Engineer: The target is a UspA domain-containing protein from Rhodobacterales, possibly just one domain of it. Its sequence is: MFKHIMIPVDLRLPDPVPKALKLAIKFARTDGARLTLVNVYGEQASDAPGGKAAEEMVAVLAREIGAGLGNPVDGIAIYSVDIAAEVDSILAKTAEEIEADLVVVGSHAPRLLDYIFSSHGGYLVRHSKASVFVVR

The binder is a nanobody, numbered sequentially along the chain rather than by an antibody scheme. It starts as: QVQLQESGGGLVQAGGSLRLSCAASGSTSDFVFMGWYRQAPGKLRELVAAIFTGGPELYADSVKGRFTISRDNAKNTVYLQMNSLKAEDTAVYYCNALQFPDDDFGSYWGQGTQVTVSS

Where does it sit?

Analyst: Against the target's helices around Ile25 and Val60, and the loop from Leu11 to Val17. Both CDRs and framework take part. Every structure and outcome here is a computer prediction, with no lab measurement behind it.

Engineer: The starting design is our baseline. In the binder's CDR2, Phe52 rests on target Val60 and Leu61, and Pro56 on Val60. Does predicted binding rise after Phe52 to Arg and Pro56 to Leu?

Analyst: No, it falls sharply, and the model finds no reliable placement for the nanobody. A charge probably suits that hydrophobic patch poorly, though losing proline's rigidity could also matter. Neither change is kept.

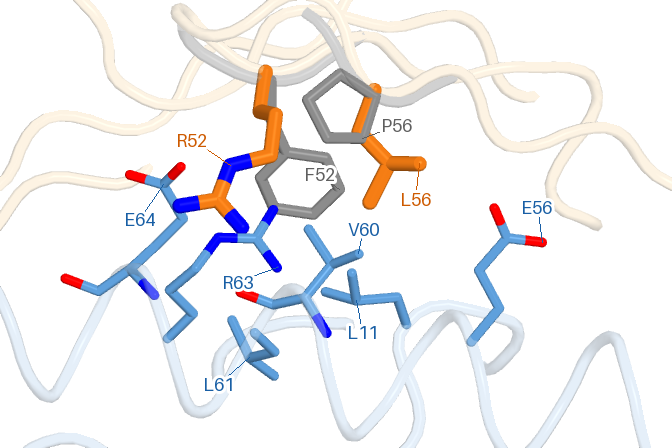
Phe52 to Arg and Pro56 to Leu, overlaid on the earlier pose near target Val60 and Leu61, with old side chains gray, new ones orange and target residues blue. Throughout, dashed lines are the polar contacts of just the one model drawn; the text goes by what most predictions agree on, which may be fewer bonds.

Engineer: Binder Phe105, in CDR3, touches target Val17 and Ile25. Predict the consequence for engagement of Phe105 to Tyr, plus Pro56 to Phe at the Val60 contact.

Analyst: Probably no change in engagement. Tyr105 meets target Lys22 and Ile25, Phe56 meets Glu56, and binder Lys64 picks up target Asp47. Contacts seem to be traded evenly, so the baseline stays.

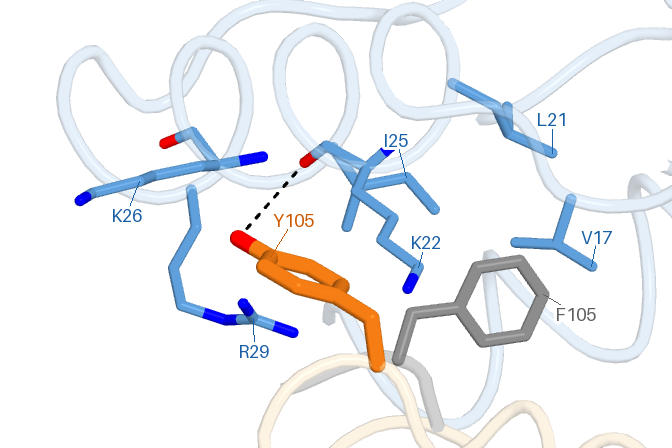
Phe105 to Tyr, with target Val17, Lys22 and Ile25.

Engineer: Also in CDR3, Phe100 lies against target Ile65. Does a variant with Phe100 to Val and Phe105 to Ser lose predicted affinity?

Analyst: Yes, it does. Val100 only grazes target Arg29, Ile65 and Gly68, Ser105 only grazes Lys22, and binder Arg45 loses its hydrogen bond to the backbone of target Pro14. Shrinking both rings likely leaves hydrophobic surface uncovered. Both changes are dropped.

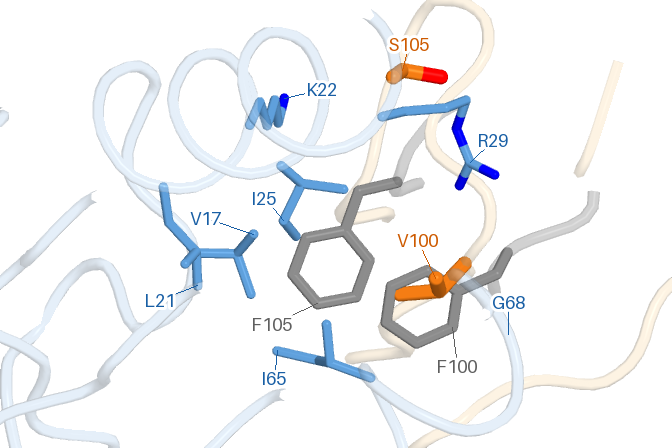
Phe100 to Val and Phe105 to Ser, with target Val17, Lys22, Ile25 and Ile65.

Engineer: CDR2's Leu58 touches target Met57. What's the binding verdict on Leu58 to Phe?

Analyst: Favorable: stronger predicted binding. Phe58 keeps target Met57 and adds Glu56. The broader ring probably covers more of the helix, including the nonpolar stem of the glutamate. This becomes the baseline.

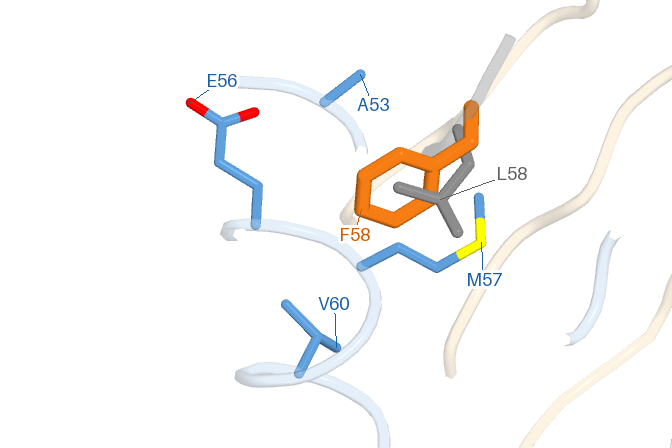
Leu58 to Phe, beside target Glu56 and Met57.

Engineer: Binder Phe52 now contacts target Leu11, Val60 and Leu61, while CDR3's Asp102 brushes Arg29. If Phe52 to Gly and Asp102 to Thr were made, would binding suffer?

Analyst: Yes, it's predicted to suffer badly, with no trustworthy complex emerging. Glycine would leave a hole among hydrophobic side chains, which is my main suspect, but the two changes aren't separated. We keep neither.

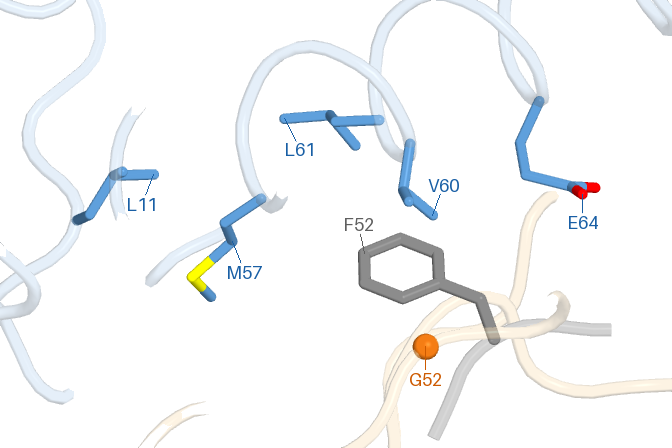
Phe52 to Gly, with target Leu11, Val60 and Leu61.

Engineer: In this baseline, Phe100 nestles among target Ile25, Ile65, Gly68 and Leu69, and CDR3's Ser107 touches Val17. Determine whether modelled binding rises after Phe100 to Ile and Ser107 to Gly.

Analyst: No, it drops steeply, and the docking becomes uncertain. Isoleucine may fit that hollow poorly, or glycine may loosen CDR3 while giving up Val17. The baseline stands.

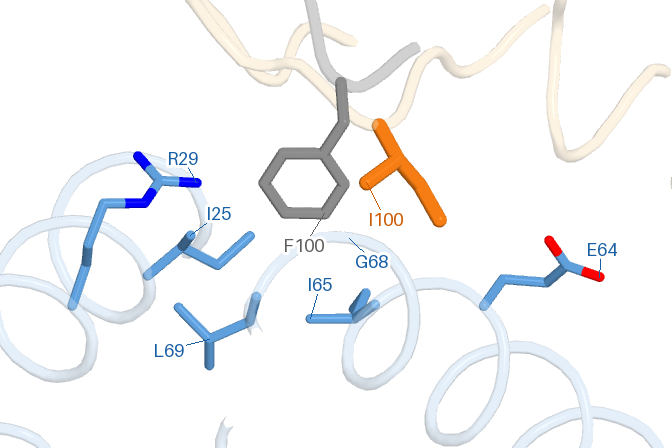
Phe100 to Ile, among target Ile25, Ile65, Gly68 and Leu69.

Engineer: What do you predict for Phe58 to Tyr, at target Glu56 and Met57, together with Asp102 to Leu, at the light Arg29 contact?

Analyst: Probably weaker engagement. The nanobody shifts: Tyr58 moves to target Arg12 and Ser46, and Leu102 to Gly68. Framework Asp61 gains target Ala45, but Tyr37 loses its packing with Pro16, and Arg45 with Pro14. The added hydroxyl may prefer a more polar spot, though either change could drive the shift. Both are discarded.

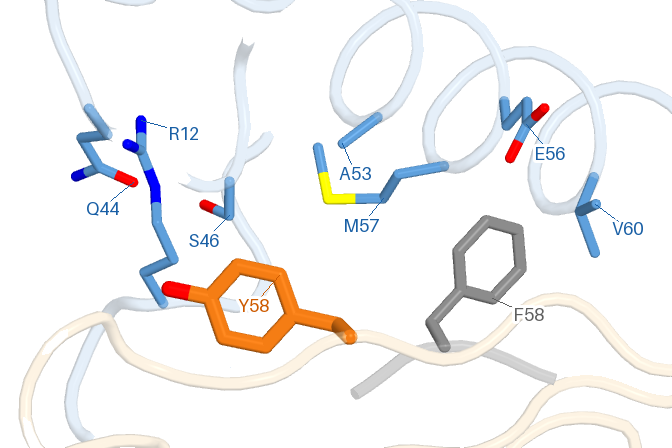
Phe58 to Tyr, with target Arg12, Ser46, Glu56 and Met57.

Engineer: The next candidate has Phe100 to Trp, in the hollow by target Ile25 and Ile65, and Asp102 to Lys, beside Arg29. Does it lose affinity?

Analyst: No, predicted affinity is preserved. Trp100 touches the same target residues as Phe100, Lys102 has no lasting contact, and binder Asp61 gains target Ser46. The hollow apparently accepts a larger ring, and Asp102's charge seems dispensable. With no gain, the baseline stays.

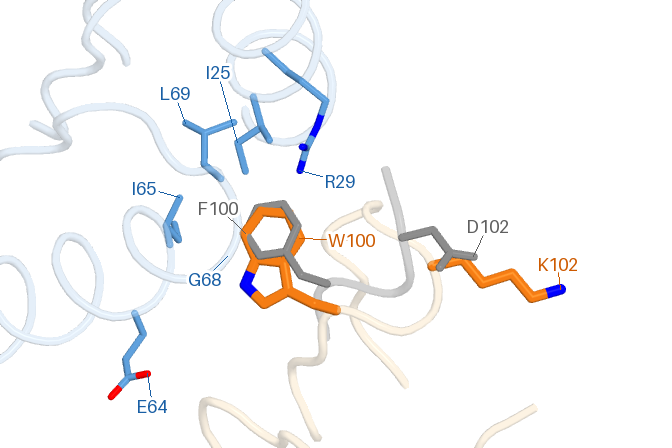
Phe100 to Trp and Asp102 to Lys, near target Ile25, Arg29 and Ile65.

Engineer: Binder Asp103 hydrogen-bonds through its backbone to target Arg29. What's the verdict on Asp103 to Ile, with Phe100 to Asn in that same hollow?

Analyst: Indifferent: no real change is predicted. Asn100 just skims target Gly68, and Ile103 makes no stable contact. However, binder Pro101 now touches target Ile65 and forms a backbone hydrogen bond to Arg29, and binder Gly54 forms one to Glu64. These may compensate, so a ring at 100 isn't indispensable. Neither change carries forward.

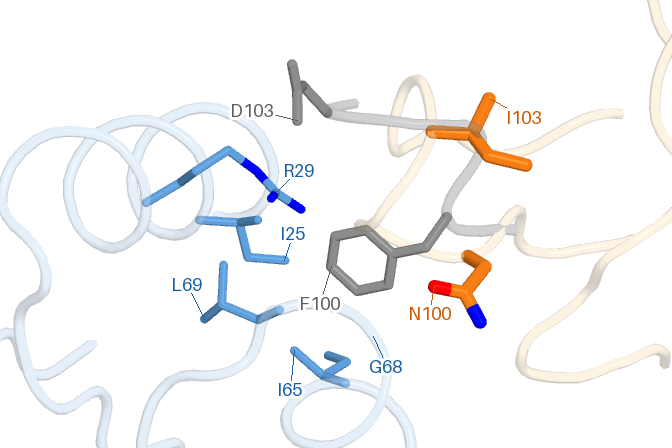
Phe100 to Asn and Asp103 to Ile, near target Arg29, Ile65 and Gly68.

Engineer: CDR2's Thr53 lightly touches target Glu64, and Phe105 contacts Val17, Ile25 and Ile65. With Thr53 to Ser and Phe105 to Leu, would binding suffer?

Analyst: No, it's expected to improve. Ser53 hydrogen-bonds to target Glu64, and Leu105 settles against Val17, Leu21 and Ile25. Losing a methyl may free the hydroxyl to aim better, and leucine may suit that aliphatic patch. The credit can't be divided, and both join the baseline.

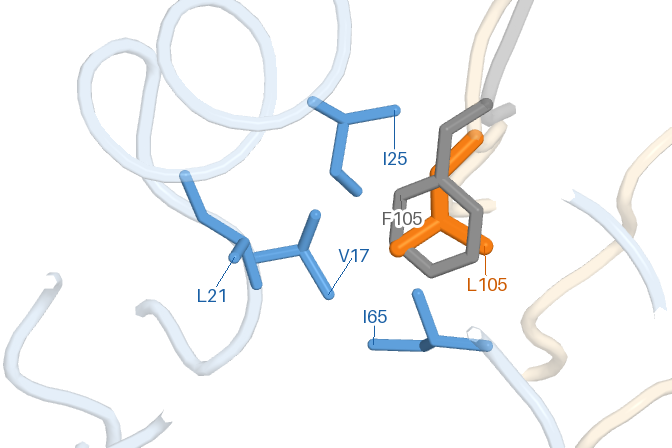
Phe105 to Leu, with target Val17, Leu21, Ile25 and Ile65.

Engineer: Binder Phe52 now covers target Leu11, Met57, Val60 and Leu61, with Phe58 on Glu56 and Met57. Does computed binding rise after Phe52 to Lys and Phe58 to Pro?

Analyst: No, it plunges, leaving no dependable binding arrangement. Both rings leave the helix, a charge faces hydrophobic residues, and proline may distort the binder's strand. Any of these could contribute. The baseline is unchanged.

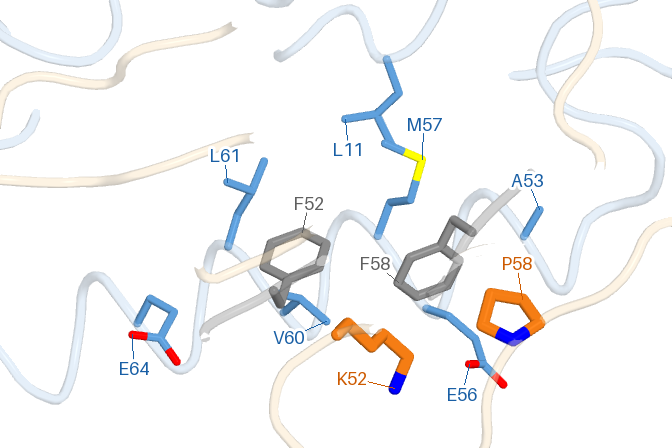
Phe52 to Lys and Phe58 to Pro, along target Glu56, Met57, Val60 and Leu61.

Engineer: In CDR2, Gly54 grazes target Glu64 and Pro56 sits on Val60. Predict the consequence of Gly54 to Tyr and Pro56 to Met.

Analyst: Engagement probably stays level. Tyr54 lies along target Arg63 and Glu64, and Met56 reaches Glu56, Met57 and Val60. Meanwhile, binder Phe52 loses target Leu61, and Phe58 trades Glu56 for Arg12. The added bulk seems to displace existing contacts, and neither change is kept.

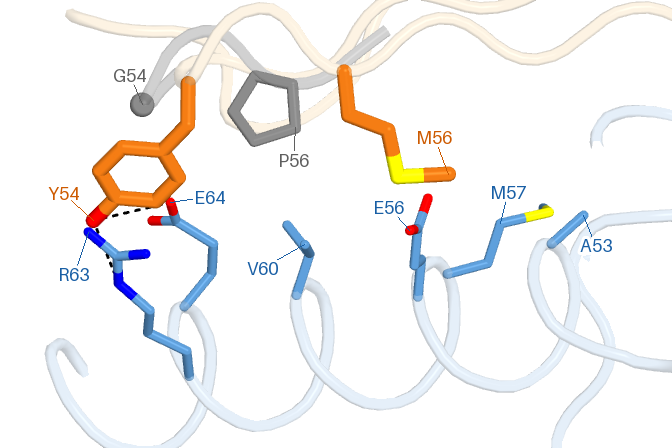
Gly54 to Tyr and Pro56 to Met, with target Met57, Val60, Arg63 and Glu64.

Engineer: CDR3's Asn96 brushes target Pro16, and Asp103 has its backbone bond to Arg29. Does the variant with Asn96 to Asp and Asp103 to Thr lose affinity?

Analyst: Yes, a large loss is predicted, and the model can't place the binder with confidence. Position 103 accepted isoleucine in another pairing, so I suspect the new charge at 96, near target Pro16. Such slight contacts don't settle it. Both changes are dropped.

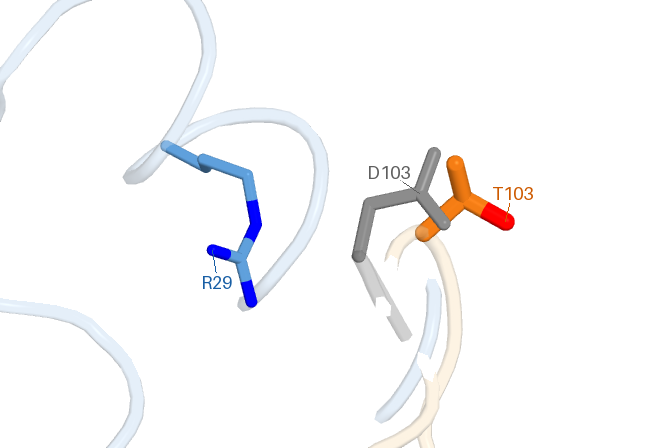
Asp103 to Thr, beside target Arg29.

Engineer: CDR1's Val32 contacts target Glu64, which Gly54 also grazes. What's the verdict on Val32 to Ile and Gly54 to Ser?

Analyst: Favorable: binding is modelled as stronger. Ile32 keeps the Glu64 contact, while Ser54 hydrogen-bonds to target Arg63 and Glu64, with a backbone bond to Glu64 too. A small hydroxyl plausibly suits this charged edge, although isoleucine may contribute. Both enter the baseline.

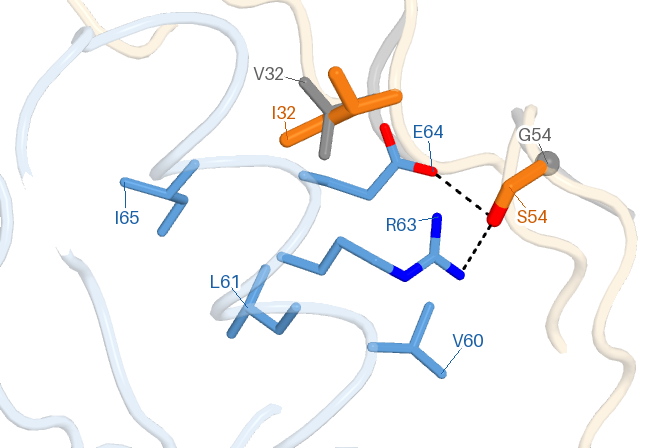
Val32 to Ile and Gly54 to Ser, near target Arg63 and Glu64.

Engineer: Binder Phe58 still spans target Glu56 and Met57. If Phe58 to Leu were made, would binding suffer?

Analyst: Yes, it's predicted to weaken. Leu58 reaches only target Met57, and binder Leu47 and Phe52 both lose that methionine. This lone reversal suggests the ring also supports its neighbors' packing. Phe58 stays.

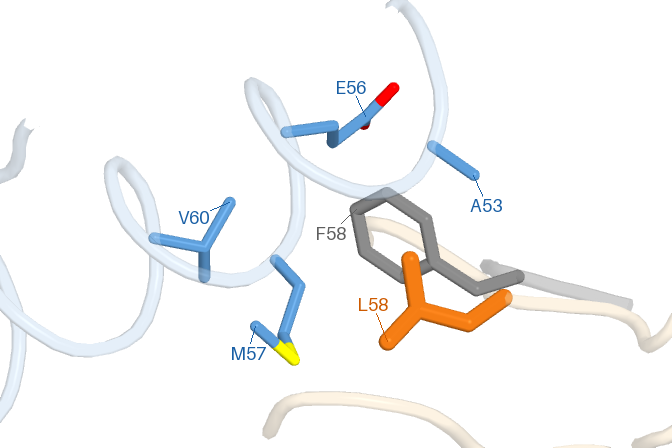
Phe58 to Leu, beside target Glu56 and Met57.

Engineer: CDR2's Glu57 has no persistent target contact. Determine whether predicted binding rises after Glu57 to Ile.

Analyst: No, it stays flat. Ile57 makes no lasting contact either, presumably because it points away from the interface. The baseline keeps Glu57.

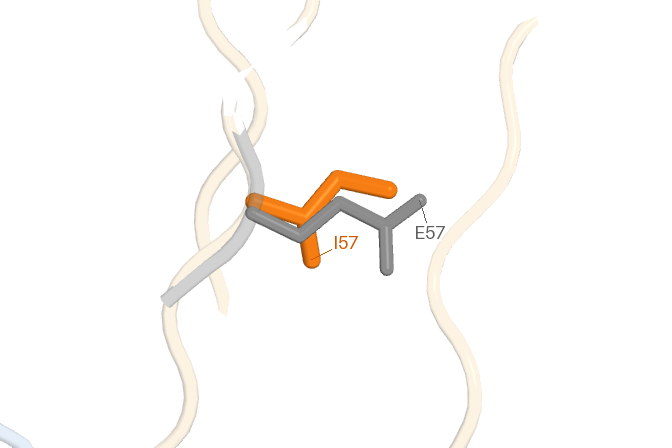
Glu57 to Ile, with no target residue near enough to draw.

Engineer: Binder Ile32 touches target Glu64, and Leu105 touches Val17, Leu21 and Ile25. What do you predict for Ile32 to Val with Leu105 to Thr?

Analyst: Probably weaker engagement. Val32 retains Glu64, but Thr105 leaves the hydrophobic patch for target Lys22, and binder Phe52 loses Met57. Threonine looks too short and polar there, though it isn't tested alone. Neither change is kept.

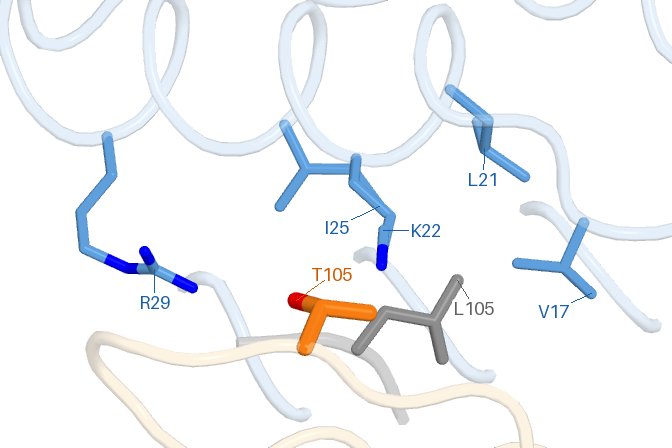
Leu105 to Thr, with target Val17, Leu21, Lys22 and Ile25.

Engineer: CDR3's Leu98 rests on target Val17. Does Leu98 to Val lose affinity when paired with Phe58 to Leu, at Glu56 and Met57?

Analyst: Yes, the predicted loss is large. Val98 still touches Val17, and Leu58 only Met57. Binder Leu47 loses target Met57, and binder Asp61 comes close to the like-charged target Asp47. Leu58 alone costs less, so shortening 98 appears to add harm, perhaps by changing how the nanobody sits. The baseline holds.

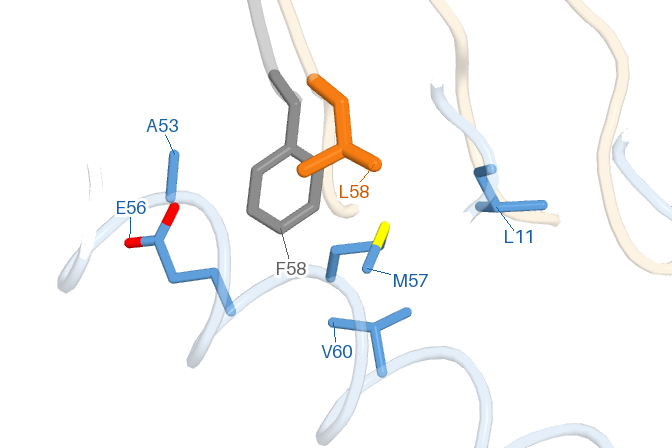
Phe58 to Leu, with target Leu11, Glu56 and Met57.

Engineer: Which design comes out best overall?

Analyst: The one carrying Val32 to Ile, Thr53 to Ser, Gly54 to Ser, Leu58 to Phe and Phe105 to Leu. It has a confidently modelled interface and far better predicted binding than the start. Its sequence is: QVQLQESGGGLVQAGGSLRLSCAASGSTSDFIFMGWYRQAPGKLRELVAAIFSSGPEFYADSVKGRFTISRDNAKNTVYLQMNSLKAEDTAVYYCNALQFPDDDLGSYWGQGTQVTVSS

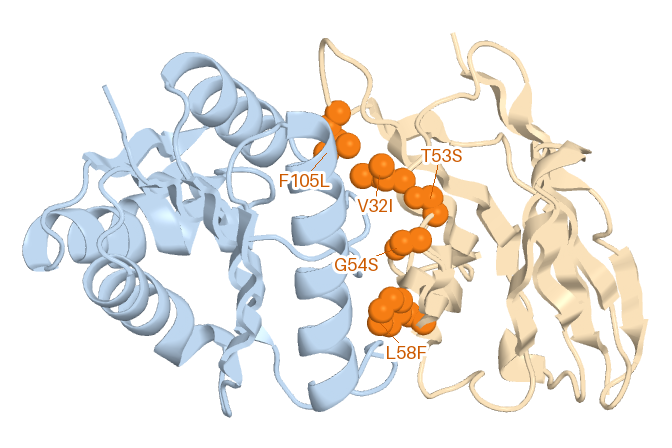
The final complex, with the target pale blue, the binder pale orange and side chains that differ from the start as orange spheres.

Engineer: So what does this target want from a binder?

Analyst: The predictions favor hydrophobic coverage with a polar rim. Binder Phe58 over target Glu56 and Met57 is the best-supported choice. Phe52 covers Met57, Val60 and Leu61, and every candidate replacing it fares far worse, though always with a second change. In CDR3, they favor leucine at 98 and 105, against the patch of target Val17, Leu21 and Ile25. Phe or Trp fits at 100, though other contacts can apparently compensate for its loss.

At the rim, they favor serines at binder 53 and 54, bonding to target Glu64 and Arg63, with Ile32 alongside. Framework Tyr37, Leu44, Arg45, Leu47 and Trp109 hold the target's Leu11 to Pro16 stretch, but are never varied.

They argue against charge or glycine at binder 52, small polar residues at 105, shortening 58 or 98 and, tentatively, aspartate at 96. Extra bulk at 54 and 56 brings no predicted gain.